Biochemist: The target is an HD-GYP domain-containing protein from Deinococcus.

Target sequence: MLLSPVPLTGLLSSLTPELREHGERVAYLCQEVGLALGLSPQHLDDLRVAAWLHDLGKQDLSSEMLAKTGPLTPEEWAQIRRHPELGVHRARAVPGLSAGVLAAILSHHERWDGGGYPQGLRGHEIPRLARIIAVCDVYDALRSARVYKPVWTPAAALAEVRRGGGAAFDPEVLAAFLALEWHARSSSEAP

Starting minibinder: MKYLSDDEFFEEVNKAILRIIEEIKKRLGEPEVEVKFIPVNPSIQEVYIKVVDADKEEVLKILKEEGRVKKISLDKEGVFNLNFIGPLPKEES

Structure prediction before any mutation:
């Protein structure tokens, strides 16, 4: 069954507050990395939209599964791993989204070493926008406040992201990310 | 060096949590244990553990024995937050 067309603004407004705020923070990080890497204005625009939407498919996951206590089963883990594909399915309802945006959503959990999903892409097989989102997504996940969780300091989060070079992350993208002055951005651009 | 895939990492985290629960039950008299996984990011497995009516120092000791845990914190509500951070190296065979 084909999805009915929806405007991008409608899709963005359908995100839960948590997903929207996460996407906004990831988009900000991605913009800084993309500028440092010399991406064109069009590719920066695609990167922003892909970052906004990268977790869109999590809205199709069972709320019961996401709220359960106890270990996740392999079947539940498999369902969580589908959110990139589910996100692409939803994003296709937006007329005129570029193929680059869709590819970035699909591949944002691929790993440089090939250990990711959904396709197991390796190295430069992974869309460049997805390689940028991957680094920023992990950093945001470490830095974000949640109930019960103290946030990781910037220094500690950067250390863990650095450890992922050559395994989870494209070394060139990671180097660009690490070269940014996070303390200046945090003090001048935070709410 | 080779690294665990995200699927293998998830399996290793589950095994570690099951070992922790077993040790808590054995050593602390079968307390009620509440465990919640937070599916934030495939490279980061966050697990919240609350052990009802147990000595927090004894629980922490058990948690620290698990070599897979990267970071342990305890909040004001008595809930332990465990972070497992991938990618993990594969064991040599």
């Amino acid at each position: 069954m084909l999805l009915s067309p929806v405007p991008l603004t409608g899709l963005l407004s359908s995100l839960t507050p948590e997903l929207r705020e996460h996407g906004e923070r990831v988009a900000y990080l991605c913009q800084e990395v993309g500028l440092a890497l010399g991406l064109s204005p069009q590719h920066l625009d695609d990167l922003r939209v892909a970052a906004w939407l990268h977790d869109l498919g999590k809205q199709d996951l069972s709320s019961e599964m996401l709220a359960k206590t106890g270990p996740l089963t392999p079947e539940e883990w498999a369902q969580i791993r589908r959110h990139p594909e589910l996100g692409v399915h939803r994003a296709r309802a937006v007329p005129g989204l570029s193929a680059g945006v869709l590819a970035a959503i699909l591949s944002h959990h691929e790993r440089w070493d090939g250990g990711g999903y959904p396709q197991g892409l390796r190295g430069h097989e992974i869309p460049r926008l997805a390689r940028i989102i991957a680094v920023c997504d992990v950093y945001d996940a470490l830095r974000s406040a949640r109930v019960y969780k103290p946030v990781w300091t910037p220094a500690a989060a950067l250390a863990e992201v650095r450890r992922g070079g050559g395994a989870a992350f494209d070394p060139e993208v990671l180097a660009a990310f690490l070269a940014l002055e996070w303390h200046a951005r945090s003090s001048s651009e935070a709410p | 060096m080779k690294y665990l895939s995200d699927d293998e990492f998830f399996e290793e985290v589950n095994k570690a949590i099951l070992r922790i629960i077993e040790e808590i039950k054995k050593r602390l008299g079968e307390p009620e244990v509440e465990v919640k996984f937070i599916p934030v990011n495939p490279s980061i497995q966050e697990v919240y553990i609350k052990v009802v009516d147990a000595d927090k120092e004894e629980v922490l000791k058990i948690l620290k024995e698990e070599g897979r845990v990267k970071k342990i914190s305890l909040d004001k509500e008595g809930v332990f937050n465990l972070n497992f951070i991938g990618p993990l190296p594969k064991e040599e065979s």

Structural biologist: Every structure and outcome here is a computed prediction, with nothing measured at the bench.

Biochemist: The first candidate carries p.Val35Gln and p.Ser73Ala. Binder Val35 pairs its backbone with target Gly70, and binder Ser73 rests on target Pro150. Can you tell me whether these edits damage the interface?

Structural biologist: No, they are predicted to benefit binding, and both enter the working design. Binder Gln35 keeps the backbone pairing and also reaches target Pro71, while binder Ala73 still meets Pro150. Binder Lys71 and Asn81 gain hydrogen bonds to the target backbone. Glutamine's longer reach may help, but neither edit is isolated.

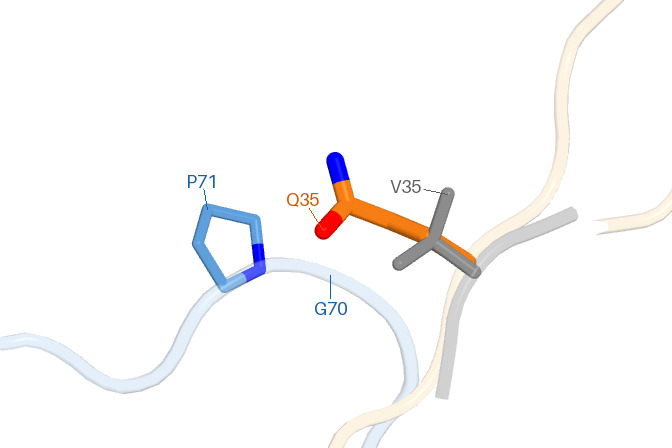
The p.Val35Gln edit beside target Gly70 and Pro71, with the old side chain gray, the new one orange and target residues blue. Here and below, any dashes link polar atoms that lie close in one sampled model; a bond that most other predictions lack is treated as absent in the text.

Biochemist: Binder Tyr3 touches target Ala167, and binder Ile44 lies against target Ala141 and Leu142. Is p.Tyr3Arg with p.Ile44Tyr harmful or helpful?

Structural biologist: Very harmful, by prediction. The binder cannot be placed reliably, so there are no new contacts to read. Tyrosine may be too bulky for isoleucine's spot against the target helix.

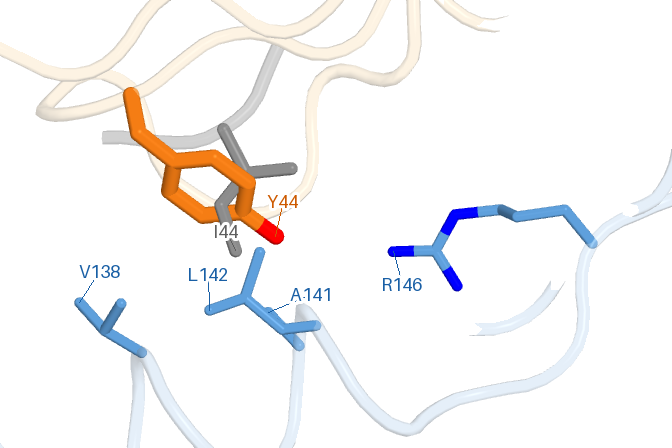
The p.Ile44Tyr edit near target Val138, Ala141 and Leu142.

Biochemist: Helical binder Phe10 covers target Leu72, Thr73, Pro74 and Trp77, and binder Glu46 forms a salt bridge with target Arg146. How do p.Phe10Leu and p.Glu46Asn change affinity?

Structural biologist: They are expected to lower it sharply, and no trustworthy complex emerges. Leucine offers less hydrophobic surface and asparagine lacks the charge, so either could be responsible.

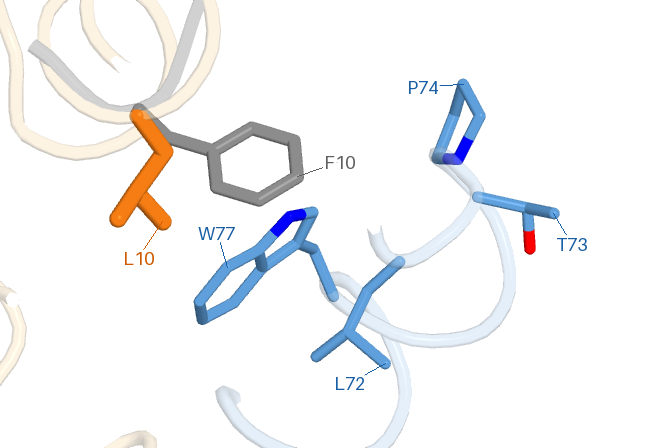
The p.Phe10Leu edit beside target Leu72, Pro74 and Trp77.

Biochemist: Binder Lys71 contacts target Pro150, Val151 and Trp152, and binder Ala73 shares that proline. In the binder's loops, Glu77 grazes target Tyr148 and the Gly86 backbone bonds to target Arg163. Do p.Lys71Tyr, p.Ala73Glu, p.Glu77Lys and p.Gly86Gln leave binding better or worse?

Structural biologist: Much worse than the working design, as modelled. The arrangement becomes uncertain, and contacts cannot single out a cause.

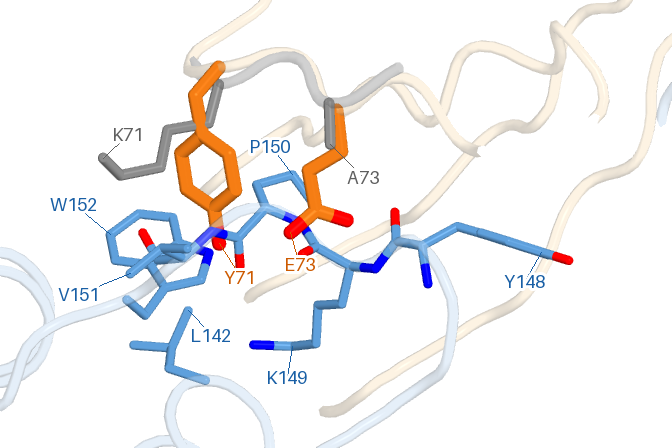
The p.Lys71Tyr and p.Ala73Glu edits, laid onto the earlier design's pose, near target Pro150, Val151 and Trp152.

Biochemist: On the binder's first strand, Lys36 touches target Ala67 and Thr69, and Phe37 meets target Pro71 and Leu72. Is p.Lys36Tyr with p.Phe37Tyr an improvement or a regression?

Structural biologist: A large predicted regression. Binder Tyr37 gains a backbone hydrogen bond with target Lys68, but binder Tyr36 loses target Ala67. Binder Gln35 also leaves target Pro71, and binder Lys71 loses its bond to target Val151. Those losses may outweigh the gain.

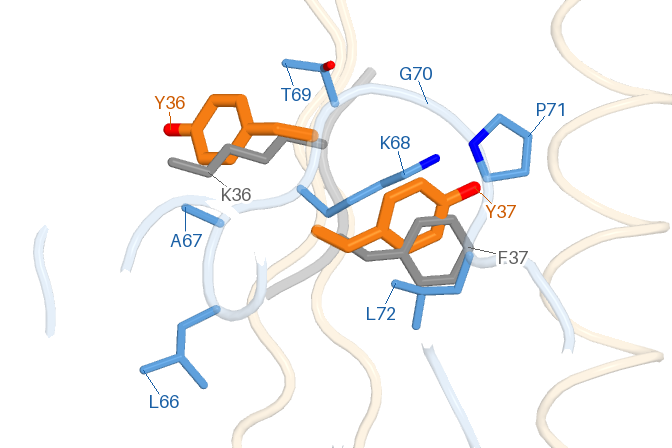
The p.Phe37Tyr and p.Lys36Tyr edits along target Leu66 through Leu72.

Biochemist: Binder Asp6 bonds to target Arg111 and Gly115, and binder Pro42 nestles against target His109 and Tyr117. Binder Ile44 meets target Ala141 and Leu142, while binder Asn83 hydrogen-bonds to target Trp152. Would p.Asp6Trp, p.Pro42Val, p.Ile44Phe and p.Asn83Ile damage the interface?

Structural biologist: Yes, predicted binding suffers badly, with no dependable placement. Hydrophobic replacements cannot make aspartate's salt bridge or asparagine's side-chain hydrogen bond, which may contribute.

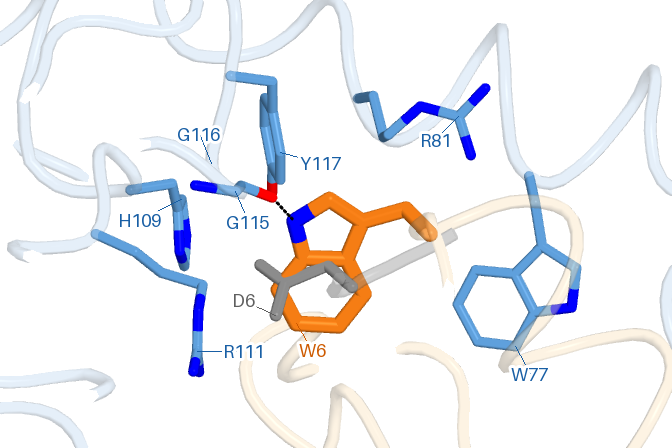
The p.Asp6Trp edit near target Arg111, Gly115 and Tyr117.

Biochemist: The backbone of binder Leu4 bonds to target Arg111, and binder Glu46 pairs with target Arg146. Are p.Leu4Phe and p.Glu46Asp harmful or helpful to the complex?

Structural biologist: Strongly harmful in the prediction. Both interactions survive, though binder Asn83 slips off target Pro150. The contacts don't explain so large a drop.

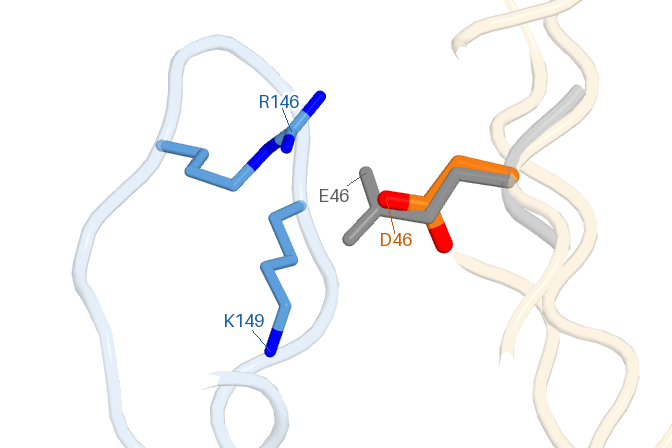
The p.Glu46Asp edit beside target Arg146 and Lys149.

Biochemist: Binder Ile85 and Pro87 bond through their backbones to target Arg163, and the isoleucine leans on target Trp152. What do p.Ile85Tyr and p.Pro87Arg do to affinity?

Structural biologist: Computed affinity falls steeply, and the binder's position is unresolved. The new arginine may repel target Arg163, and losing proline may loosen the loop.

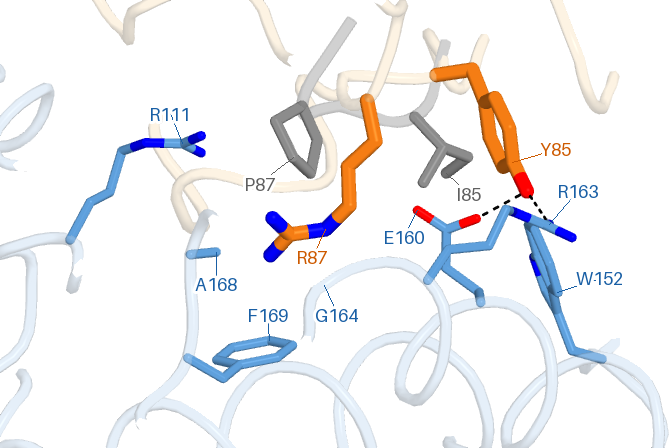
The p.Pro87Arg and p.Ile85Tyr edits near target Trp152, Glu160 and Arg163.

Biochemist: Binder Tyr3 touches target Ala167, while binder Asp7 hydrogen-bonds to target Trp77 and pairs with target Arg81. Tell me whether p.Tyr3Ile with p.Asp7Tyr binds better or worse.

Structural biologist: Far worse, by prediction, with no credible geometry to inspect. Both candidates replacing binder Tyr3 fare poorly, so its ring may matter, but each carries another edit.

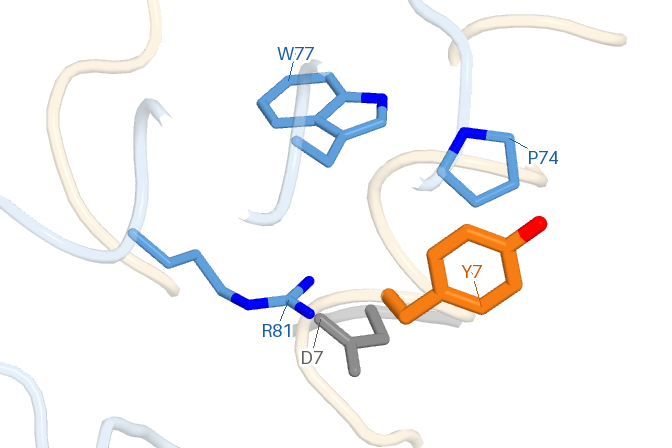
The p.Asp7Tyr edit beside target Pro74, Trp77 and Arg81.

Biochemist: Next come p.Asp7Trp, p.Phe37Gln, p.Asn41His and p.Lys71Arg. Binder Asp7 engages target Trp77 and Arg81, binder Phe37 covers target Pro71 and Leu72, binder Asn41 bonds to target Asp137, and binder Lys71 spans target Pro150 to Trp152. Improvement or regression?

Structural biologist: A predicted improvement, and all four join the working design. Binder Trp7 spreads over target Pro74, Trp77, Ala78 and Arg81, and binder Gln37 hydrogen-bonds to the target Leu72 backbone. Binder His41 meets target His109 and Val138, while binder Arg71 stays on target Trp152. Binder Pro39 also gains target Leu72 and Trp77. Broader packing plausibly repays the lost salt bridge and hydrogen bonds, though no single edit can take credit.

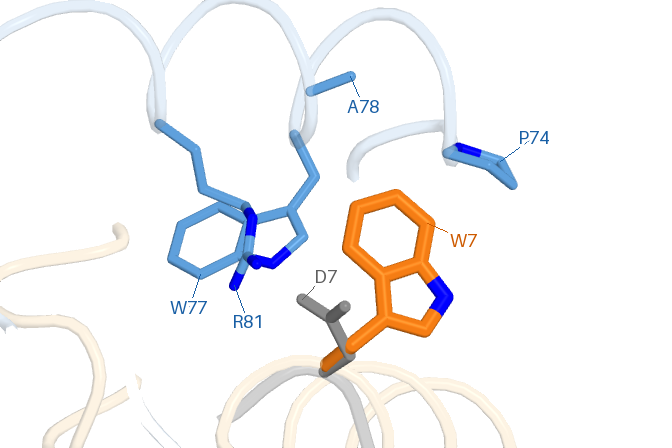
The p.Asp7Trp edit with target Pro74, Trp77, Ala78 and Arg81.

Biochemist: Binder Pro39 now rests on target Leu72 and Trp77, binder Arg71 and Asn83 touch target Trp152, and binder Pro87 bonds to target Arg163. Do p.Pro39Ser, p.Arg71Met, p.Asn83Arg and p.Pro87Glu damage the interface?

Structural biologist: Yes, binding is expected to suffer greatly, and the modelled complex is unreliable. Arginine at binder position 83 may be unwelcome near target Arg146 and Lys149, and removing prolines could cost rigidity.

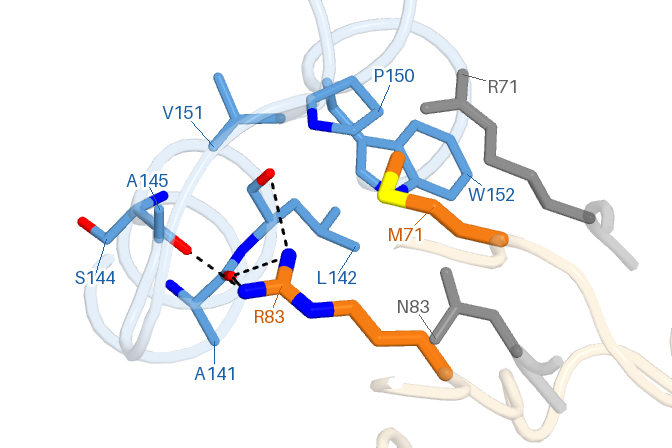
The p.Asn83Arg and p.Arg71Met edits near target Leu142, Pro150 and Trp152.

Biochemist: Binder Gln45 only brushes target Trp77, and binder Asn83 hydrogen-bonds to target Trp152. Is p.Gln45Phe with p.Asn83Glu harmful or helpful?

Structural biologist: Helpful, as modelled, so the working design takes both. Binder Phe45 settles against target Leu72 and Trp77. Binder Glu83 keeps the hydrogen bond and adds salt bridges to target Arg146 and Lys149, and binder Lys36 gains a bond to the target Ala67 backbone. Hydrophobic burial and charge pairing could each contribute.

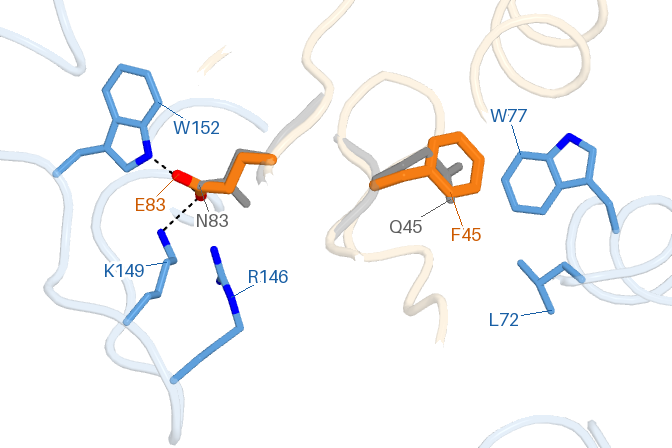
The p.Asn83Glu and p.Gln45Phe edits with target Leu72, Trp77, Arg146, Lys149 and Trp152.

Biochemist: Binder Lys36 contacts target Ala67 and Thr69, and binder Pro42 sits among target Trp77, His109 and Tyr117. How do p.Lys36Phe and p.Pro42Leu change affinity?

Structural biologist: They lower predicted affinity substantially. Binder Leu42 adds target Arg81, but binder Phe36 loses target Ala67, and binder Gln37 loses its hydrogen bond to target Leu72. As with tyrosine, a ring at binder position 36 may disturb the strand's fit, despite gains elsewhere.

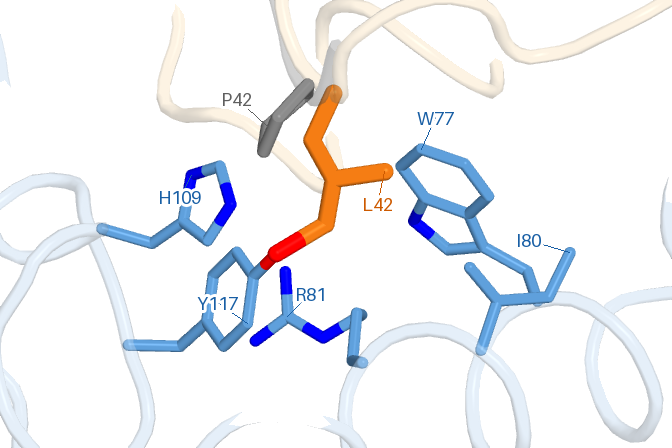
The p.Pro42Leu edit among target Trp77, Arg81, His109 and Tyr117.

Biochemist: Binder Asp6 pairs backbones with target Gly115, and binder Pro42 occupies that same aromatic cluster. Do p.Asp6Ala and p.Pro42Arg leave binding better or worse?

Structural biologist: Much worse in the prediction, with no convincing placement. A long, charged arginine may fit poorly where compact proline sits.

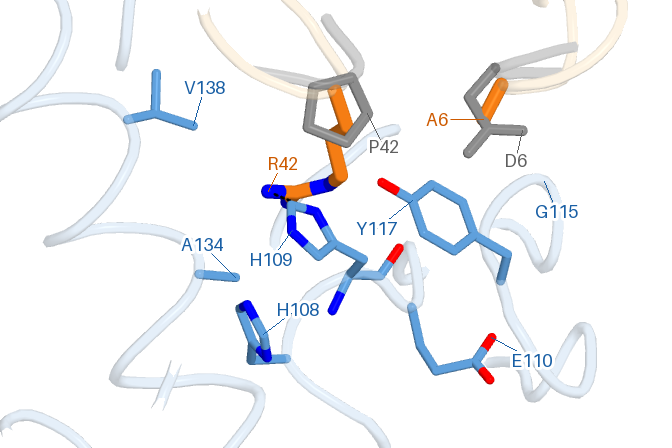
The p.Pro42Arg and p.Asp6Ala edits near target His109, Gly115 and Tyr117.

Biochemist: Binder Gln37 bonds to target Leu72, binder Pro42 and Phe45 share target Trp77, and binder Ile85 contacts target Trp152, Glu160 and Arg163. Is the candidate with p.Gln37Met, p.Pro42Asn, p.Phe45Ile and p.Ile85Glu an improvement or a regression?

Structural biologist: A large computed regression, leaving the contacts unknown. Methionine lacks glutamine's hydrogen-bonding amide, isoleucine covers less than phenylalanine, and the new glutamate could repel target Glu160. Any of these, or losing proline, might matter.

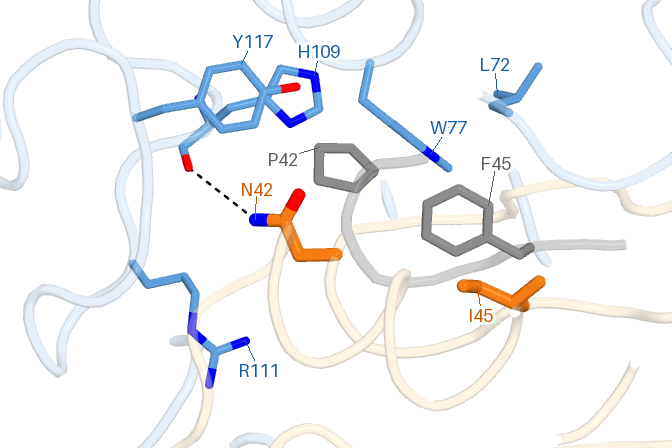
The p.Pro42Asn and p.Phe45Ile edits near target Leu72, Trp77, His109 and Tyr117.

Biochemist: Which design comes out best overall?

Structural biologist: The one carrying p.Asp7Trp, p.Val35Gln, p.Phe37Gln, p.Asn41His, p.Gln45Phe, p.Lys71Arg, p.Ser73Ala and p.Asn83Glu. It is predicted to bind far better than the start, with a confidently modelled interface.

Final sequence: MKYLSDWEFFEEVNKAILRIIEEIKKRLGEPEVEQKQIPVHPSIFEVYIKVVDADKEEVLKILKEEGRVKRIALDKEGVFNLEFIGPLPKEES

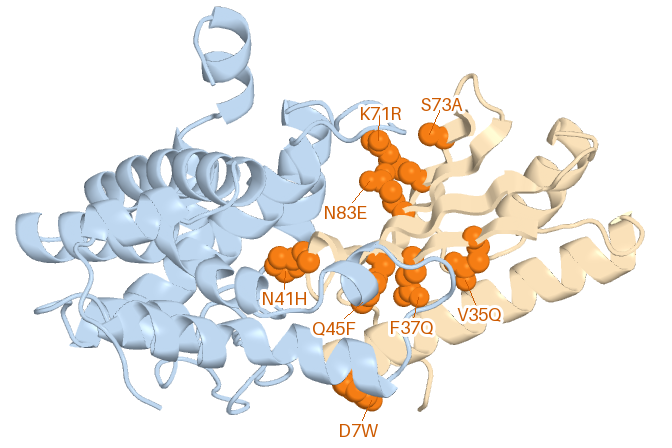
The whole final complex, with the target pale blue, the binder pale orange and side chains that differ from the start as orange spheres.

Biochemist: What does this target want from a binder?

Structural biologist: The edits come in groups, so each preference is an inference. Around target Leu72 and Trp77, the predictions favor broad hydrophobic cover from binder Trp7, Phe10, Pro39 and Phe45. Along the neighboring target loop, they favor hydrogen bonding from binder Gln35, Lys36 and Gln37. They also favor glutamates at binder positions 46 and 83, facing target Arg146 and Lys149, and keeping binder Ile85, Gly86 and Pro87, whose backbones hold target Arg163.

They disfavor candidates with aromatic rings at binder positions 36 or 44, a shorter side chain at 46, isoleucine or arginine at 83, or replacements for binder Tyr3, Asp6 or the compact Pro42.